User: The target is an HNH endonuclease signature motif containing protein from Rhodococcus, or possibly one domain of it: MTRISTVEDRFFDKLSESSTGCWRWIARRDRDGYGQFRVNRRTVVAHRWAYEFLVGEIPEGLVLDHLCRERSCVNPFHLDPVTVAENVRRAQRPDLLTHCANRHPWTPESLYLPPRGGRVCRLCNRRRRGRQAAPS

The starting design is an 86-residue minibinder: MRGRRISKRAFRELLERLLRKYSGDSPDDRSRAEYLRAALRAVDRYEGGGFDDFREVRFLLFNVPAPVSSRTFIDMLREIFRELRR

The predicted pose of the binder on its target:
């Protein structure tokens, strides 16, 4: 392919999938370990570009948290736009890639991605406030 | 690629076009077709009238229950998003 490579083709060519489901950036990384991607004669942060490409705009004021704790990962399912305050709180929870804050696994049934960012566990809603309150 | 919405009908037609592309008997074509047929079933079960932005599309595609390799999955994402940009 002479490659009239689109930027998207170049993006997908720079991925190596790991056993944990991470999409590791195999091209250049910055000194903090984050992927660097050249787009339109600028260098951008690869995971932010990937999120905007595959998911959509990152809401103003939010940062992307790597739920997998792999800085080179660009898999959008491993990235969660959160407030800075939430990001700080999450630094003490290494299991958020696989489970919600109440340790329910993330599944298609449990995971909801609101338009303004974050993750919501549908199972937490089902179990919130104890079982005896179910009639109310 | 921001702020786009695609109707359920239009997304279904996109997937059907891709499915026709992979009609051969090679293992690669069969794997891609299997993913696309599962994706079409997921679209048919989707209760909304359309998909906001690529967020709902991405979530649906990541959760298609198909026994395909990771490379097939990444390749299908590449093809689908290439079509969405048209």
């Amino acid at each position: 392919m002479t490659r009239i490579s689109t930027v998207e083709d170049r993006f997908f060519d720079k991925l190596s999938e790991s056993s944990t489901g991470c999409w590791r950036w195999i091209a250049r990384r910055d000194r903090d370990g984050y992927g660097q991607f050249r787009v339109n004669r600028r260098t951008v942060v690869a995971h932010r570009w990937a999120y905007e490409f595959l998911v959509g705009e990152i809401p103003e004021g939010l940062v992307l948290d790597h739920l997998c704790r792999e800085r080179s990962c660009v898999n959008p399912f491993h990235l969660d736009p959160v407030t800075v305050a939430e990001n700080v709180r999450r630094a003490q929870r290494p299991d958020l890639l696989t489970h919600c804050a109440n340790r329910h696994p993330w599944t298609p049934e449990s995971l909801y991605l609101p338009p303004r960012g974050g993750r919501v566990c549908r199972l937490c809603n089902r179990r919130r406030r104890g079982r005896q309150a179910a009639p109310s | 690629m921001r702020g786009r919405r695609i109707s359920k009908r239009a997304f279904r037609e996109l997937l059907e076009r891709l499915l026709r592309k992979y009609s051969g008997d090679s293992p690669d074509d069969r794997s891609r077709a299997e993913y696309l047929r599962a994706a079409l079933r997921a679209v048919d079960r989707y209760e909304g009238g359309g998909f906001d932005d690529f967020r709902e599309v991405r979530f649906l595609l990541f959760n298609v229950p198909a026994p395909v390799s990771s490379r097939t999955f990444i390749d299908m994402l590449r093809e689908i998003f290439r079509e969405l940009r048209r």

How does it sit?

Model: Every structure and outcome here comes from computation, and none has been measured. The binder docks through helices 3 and 4. Its F62, F73, I74, L77 and F81 cover a largely hydrophobic patch formed by target F12, W23, F53, L54, P76 and F77. Alongside, binder R78, R82 and R85 form salt bridges with target D13, D9 and E8.

User: Binder F62, in helix 3, rests on target P76 and F77. Does F62W weaken binding?

Model: No, predicted binding looks unaffected. The larger ring meets the same residues, apparently adding little. The starting design remains the parent sequence, the best so far, on which each variant is built.

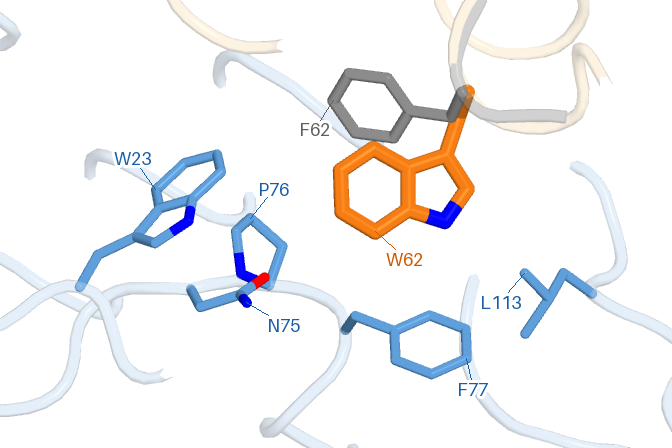
F62W near target W23, P76 and F77, with the old side chain gray, the new one orange and target residues blue. Dashes in these pictures mark polar contacts in a single prediction; the text follows the consensus of the predictions, so the two can differ.

User: Binder Y46, in a loop, has no steady target contact. Would Y46S be an upgrade?

Model: No, the prediction is more of a wash. Serine makes no lasting contact either, and the parent sequence stays.

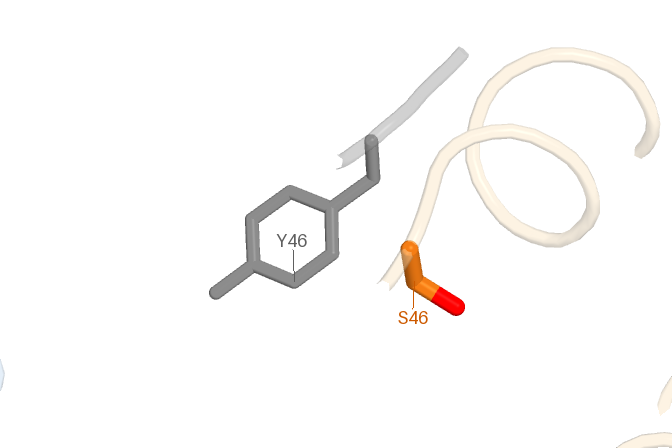
Y46S, with no target residue close enough to draw.

User: The binder's loop residue R2 is free of the target, while R55 in helix 3 lies against target P115. Does R2S/R55A make a weaker binder?

Model: No, modelled binding is essentially unchanged. Neither new residue engages the target, so the P115 contact seems dispensable. The pair is not kept.

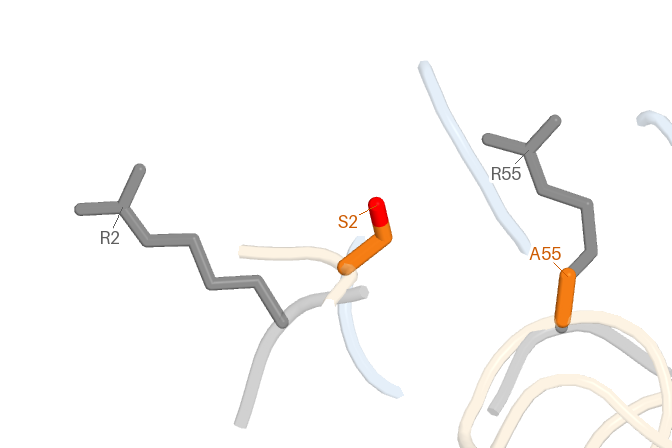
R2S/R55A, with no target residue in range.

User: Binder A66, in helix 3, lacks a steady contact. In which direction does A66I push binding?

Model: Upward, by prediction, so it joins the parent sequence. Isoleucine only grazes target P108. Extra hydrophobic surface at the rim may help, but so light a touch hardly explains the gain.

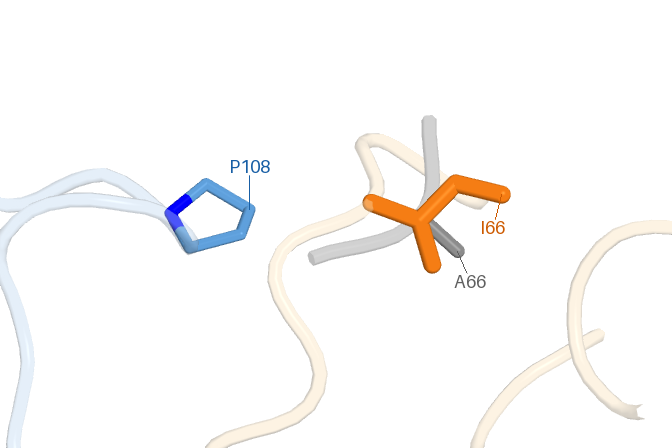
A66I beside target P108.

User: In helix 4, binder S70 touches target E17, and F73 lies on target W23 and F77. Does S70A/F73Q improve on the parent sequence?

Model: Yes, computed binding improves, and both replacements carry forward. Alanine fits against target E17 and G21, while glutamine both rests on W23 and hydrogen-bonds to it. The binder shifts, bringing its L77 onto W23 too. A small side chain and a polar partner may suit this edge, though neither can be credited alone.

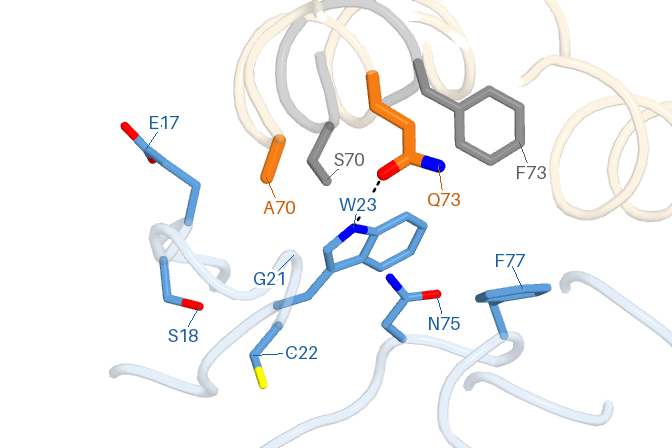
S70A/F73Q among target E17, G21, W23 and F77.

User: Binder L61, in helix 3, contacts target P76, and A70 sits against target E17 and G21. Does L61I/A70I weaken binding?

Model: Yes, the predicted loss is large, and no reliable docking emerges. Isoleucine could crowd position 70, or its branching could disturb helix 3 at position 61. Both are discarded.

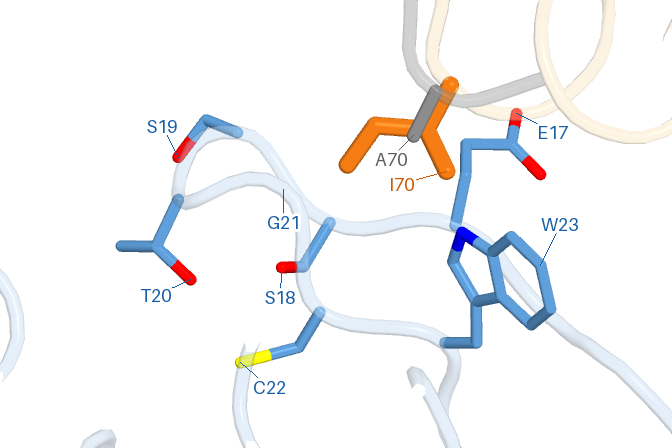
A70I overlaid on the earlier pose, near target E17, G21 and W23.

User: Binder R71, in helix 4, lies along target E17 and forms a salt bridge with it. Would R71Y be an upgrade?

Model: No, a predicted downgrade, so arginine stays. Tyrosine still touches E17, but a neutral, rigid ring is probably a poorer neighbour for glutamate than a flexible, positive chain.

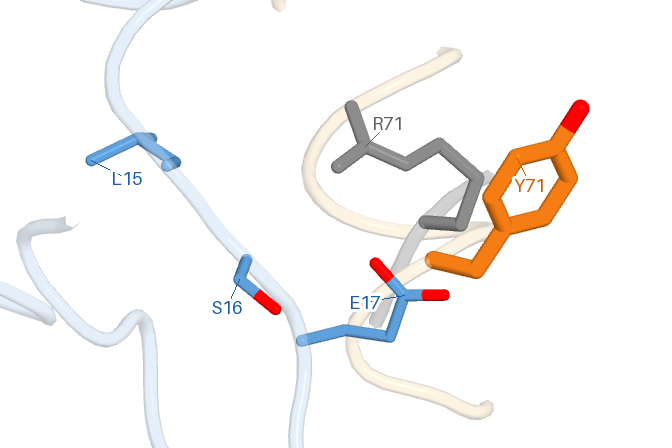
R71Y near target L15, S16 and E17.

User: Binder L61 meets target P76, and Q73 lies on target W23 with a hydrogen bond. Does L61Y/Q73K make a weaker binder?

Model: Yes, far weaker in the model, with no trustworthy pose, so neither is kept. Tyrosine may be too bulky, and lysine cannot accept a hydrogen bond as glutamine can. Either could be responsible.

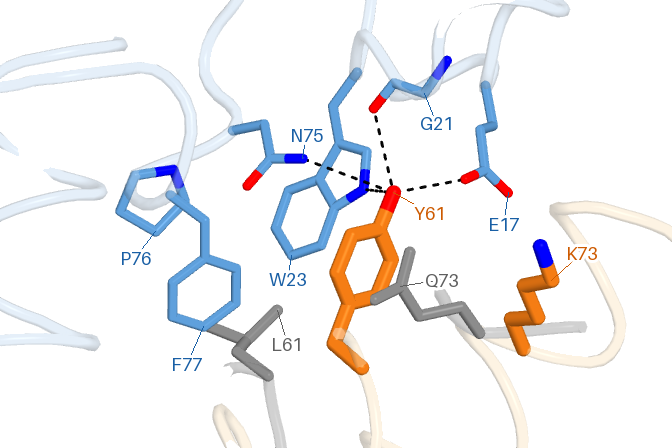
L61Y/Q73K around target W23, N75, P76 and F77.

User: In this parent sequence, neither F54 in helix 3 nor R85 in helix 4 steadily touches the target. Which way does F54Y/R85M push binding?

Model: Sharply downward, as computed, and the pair is dropped. Methionine reaches target E8, but the binder moves, and its F81 loses E8 while R78 loses a hydrogen bond to target D9's backbone. Tyrosine stays off the target, though its hydroxyl might disturb the binder's own packing. The cause remains uncertain.

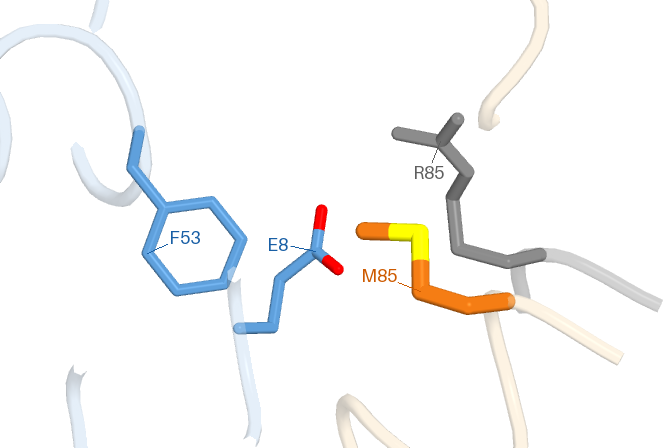
R85M near target E8 and F53.

User: Binder F59, in helix 3, makes no lasting target contact. Does F59S improve on the parent sequence?

Model: Yes, predicted binding improves, and S59 is adopted. Serine just brushes target L54, V55, L113 and P115. The pose shifts, with binder N63 gaining target Y112 and R122, although Q73 loses its hydrogen bond to target W23. Removing the ring plausibly lets helix 3 settle against the target's loop.

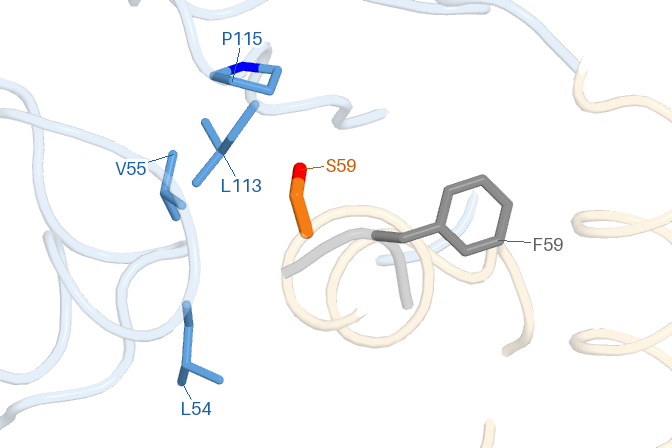
F59S near target L54, V55, L113 and P115.

User: Binder N63, in helix 3, now leans on target Y112 and hydrogen-bonds to target L113's backbone, while its own backbone bonds to target R122. Does N63L weaken binding?

Model: Yes, greatly, according to the prediction. Leucine merely skims target P108 and L111, and neighbouring contacts fall away. Its side chain cannot hydrogen-bond, which suggests that asparagine's amide anchors this stretch. N63 stays.

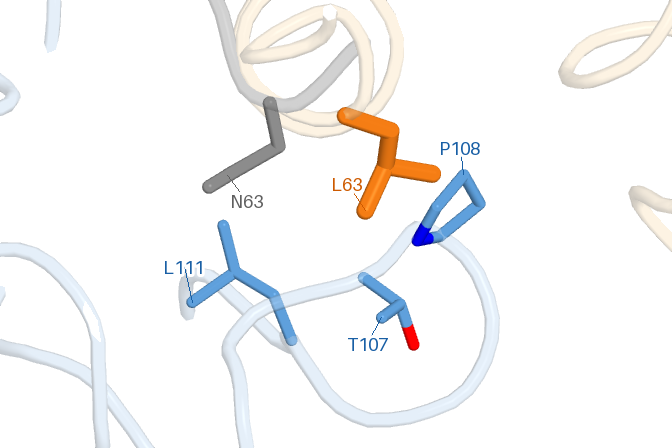
N63L near target T107, P108 and L111.

User: Binder Y46 is still off the target, and R71 still pairs with target E17. Would Y46S/R71K be an upgrade?

Model: No, modelled binding is about level, so the parent sequence stands. S46 touches nothing steadily, and lysine lies on E17 without the salt bridge. The bridge itself therefore seems optional, and tyrosine's earlier cost may reflect its shape or missing charge.

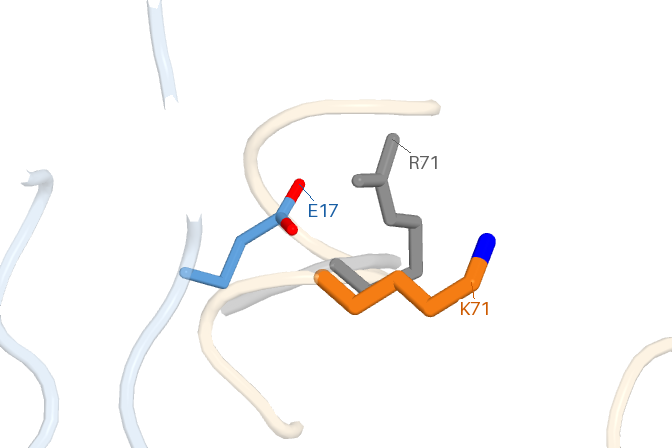
R71K beside target E17.

User: Binder R85 now hydrogen-bonds to target T6 and forms salt bridges with target E8 and D9. Does R85D make a weaker binder?

Model: No, computed binding barely moves, and arginine is retained. Aspartate puts like charge near E8, but binder R78 gains a salt bridge with D9, perhaps compensating. Losing arginine here thus seems unlikely to explain the F54Y/R85M result by itself.

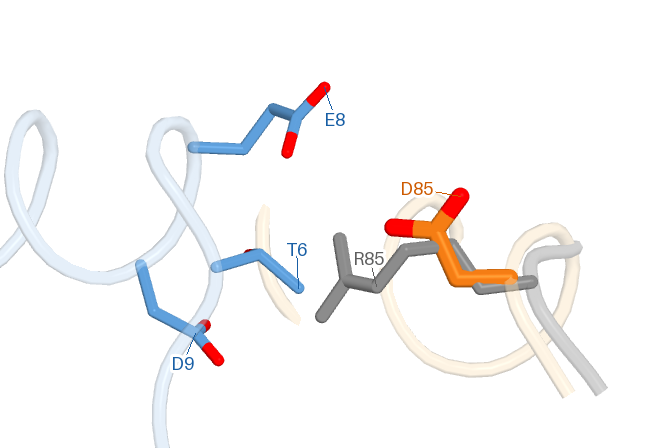
R85D near target T6, E8 and D9.

User: Binder P67, in the loop between helices 3 and 4, touches target E109. In which direction does P67F push binding?

Model: Downward in the prediction, so proline stays. Phenylalanine spreads across target W106, T107, P108 and L111, but binder F62 loses target W23, and N63 loses target Y112 and R122. The ring may gain its contacts by displacing better ones, or the turn may need proline's stiffness.

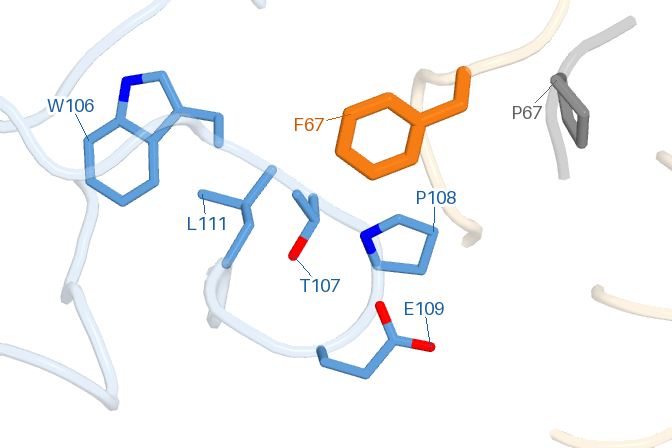
P67F among target W106, P108, E109 and L111.

User: Binder F62 now contacts target W23, L54, V55, P76 and F77. Does F62L improve on the parent sequence?

Model: No, predicted binding is on a par, and F62 remains. Leucine keeps L54, P76 and F77 and reaches target L113. Together with F62W, this suggests that the site accepts hydrophobic side chains of several sizes.

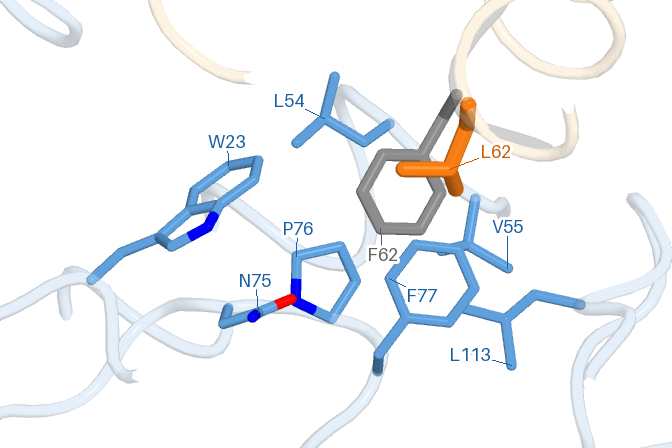
F62L among target L54, P76, F77 and L113.

User: Binder P65, in helix 3, rests against target E109 and R122. Does P65S weaken binding?

Model: No, it is predicted to strengthen binding, and it is kept. Serine has no steady contact, but binder I66 now meets target F77 and L111, and P67 moves from target E109 to P108. Removing proline may relax the end of the helix and let these neighbours fit better.

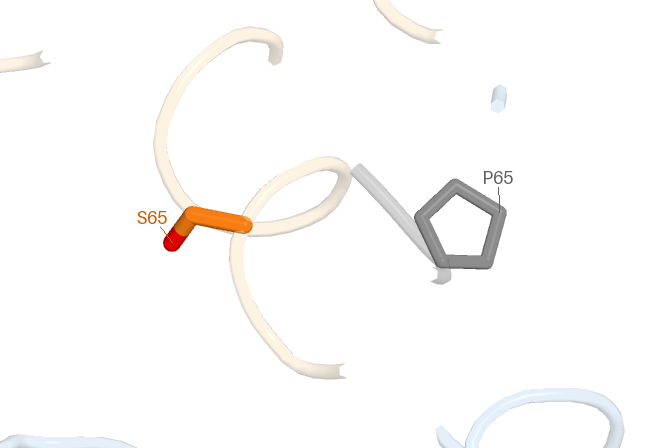
P65S, with no target residue near enough to show.

User: Binder R58, in helix 3, lies against target F53 and hydrogen-bonds to its backbone. Would R58Y be an upgrade?

Model: No, a large predicted downgrade, and it is rejected. Tyrosine touches target L54 instead and loses the hydrogen bond. The binder shifts, pulling its F62 off target W23 and L54, and its N63 off target Y112. Arginine's long reach to the backbone probably helps position helix 3.

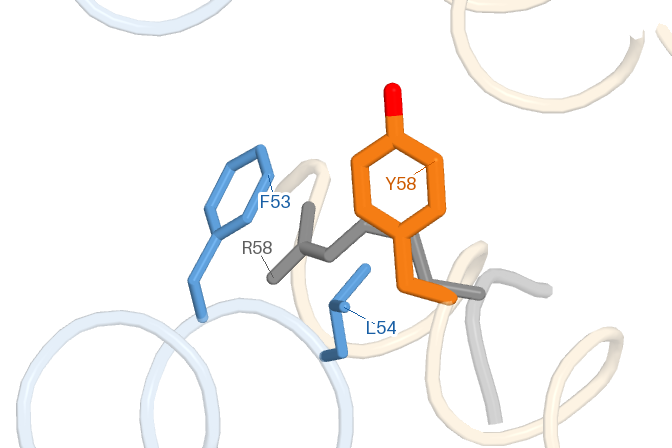
R58Y near target F53 and L54.

User: Which design is best overall?

Model: The one carrying F59S/P65S/A66I/S70A/F73Q. It has a confidently modelled interface and is predicted to bind far better than the starting design.

Its sequence is: MRGRRISKRAFRELLERLLRKYSGDSPDDRSRAEYLRAALRAVDRYEGGGFDDFREVRSLLFNVSIPVSARTQIDMLREIFRELRR

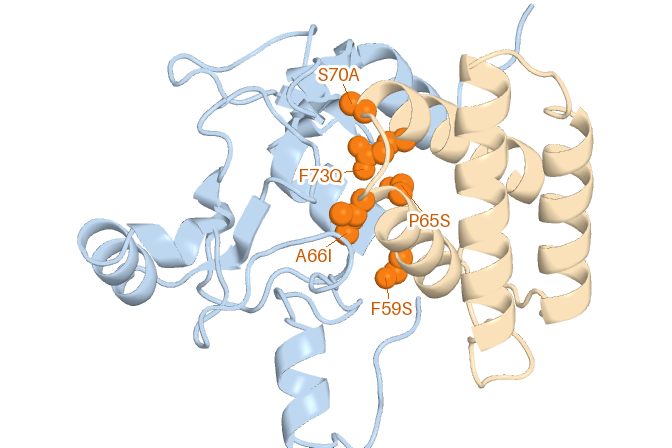
The final complex, with the target pale blue, the binder pale orange and side chains differing from the start as orange spheres.

User: What does this target want from a binder?

Model: The predictions favor a hydrophobic centre with well-placed polar anchors. Binder F62, I74, L77 and F81 cover the patch around target F12, W23, L54 and F77, and I66 extends it to target L111. Position 62 also accepts leucine or tryptophan, while 74, 77 and 81 are untested. Binder R58 and N63 hydrogen-bond to the backbone of target F53 and L113, and the replacements that remove those bonds are very costly.

Serine is favored at binder positions 59 and 65, probably because it lets neighbours settle. Alanine at 70 and glutamine at 73 are favored as a pair, facing target G21 and W23. Arginine or lysine at 71 suits target E17. Binder R78, R82 and R85 face the target's acidic helix, though 85 tolerates charge reversal.

The predictions argue against tyrosine at 58 or 71, leucine at 63 and phenylalanine at 67. They also disfavor L61I/A70I, L61Y/Q73K and F54Y/R85M, without showing which member of each pair does the harm.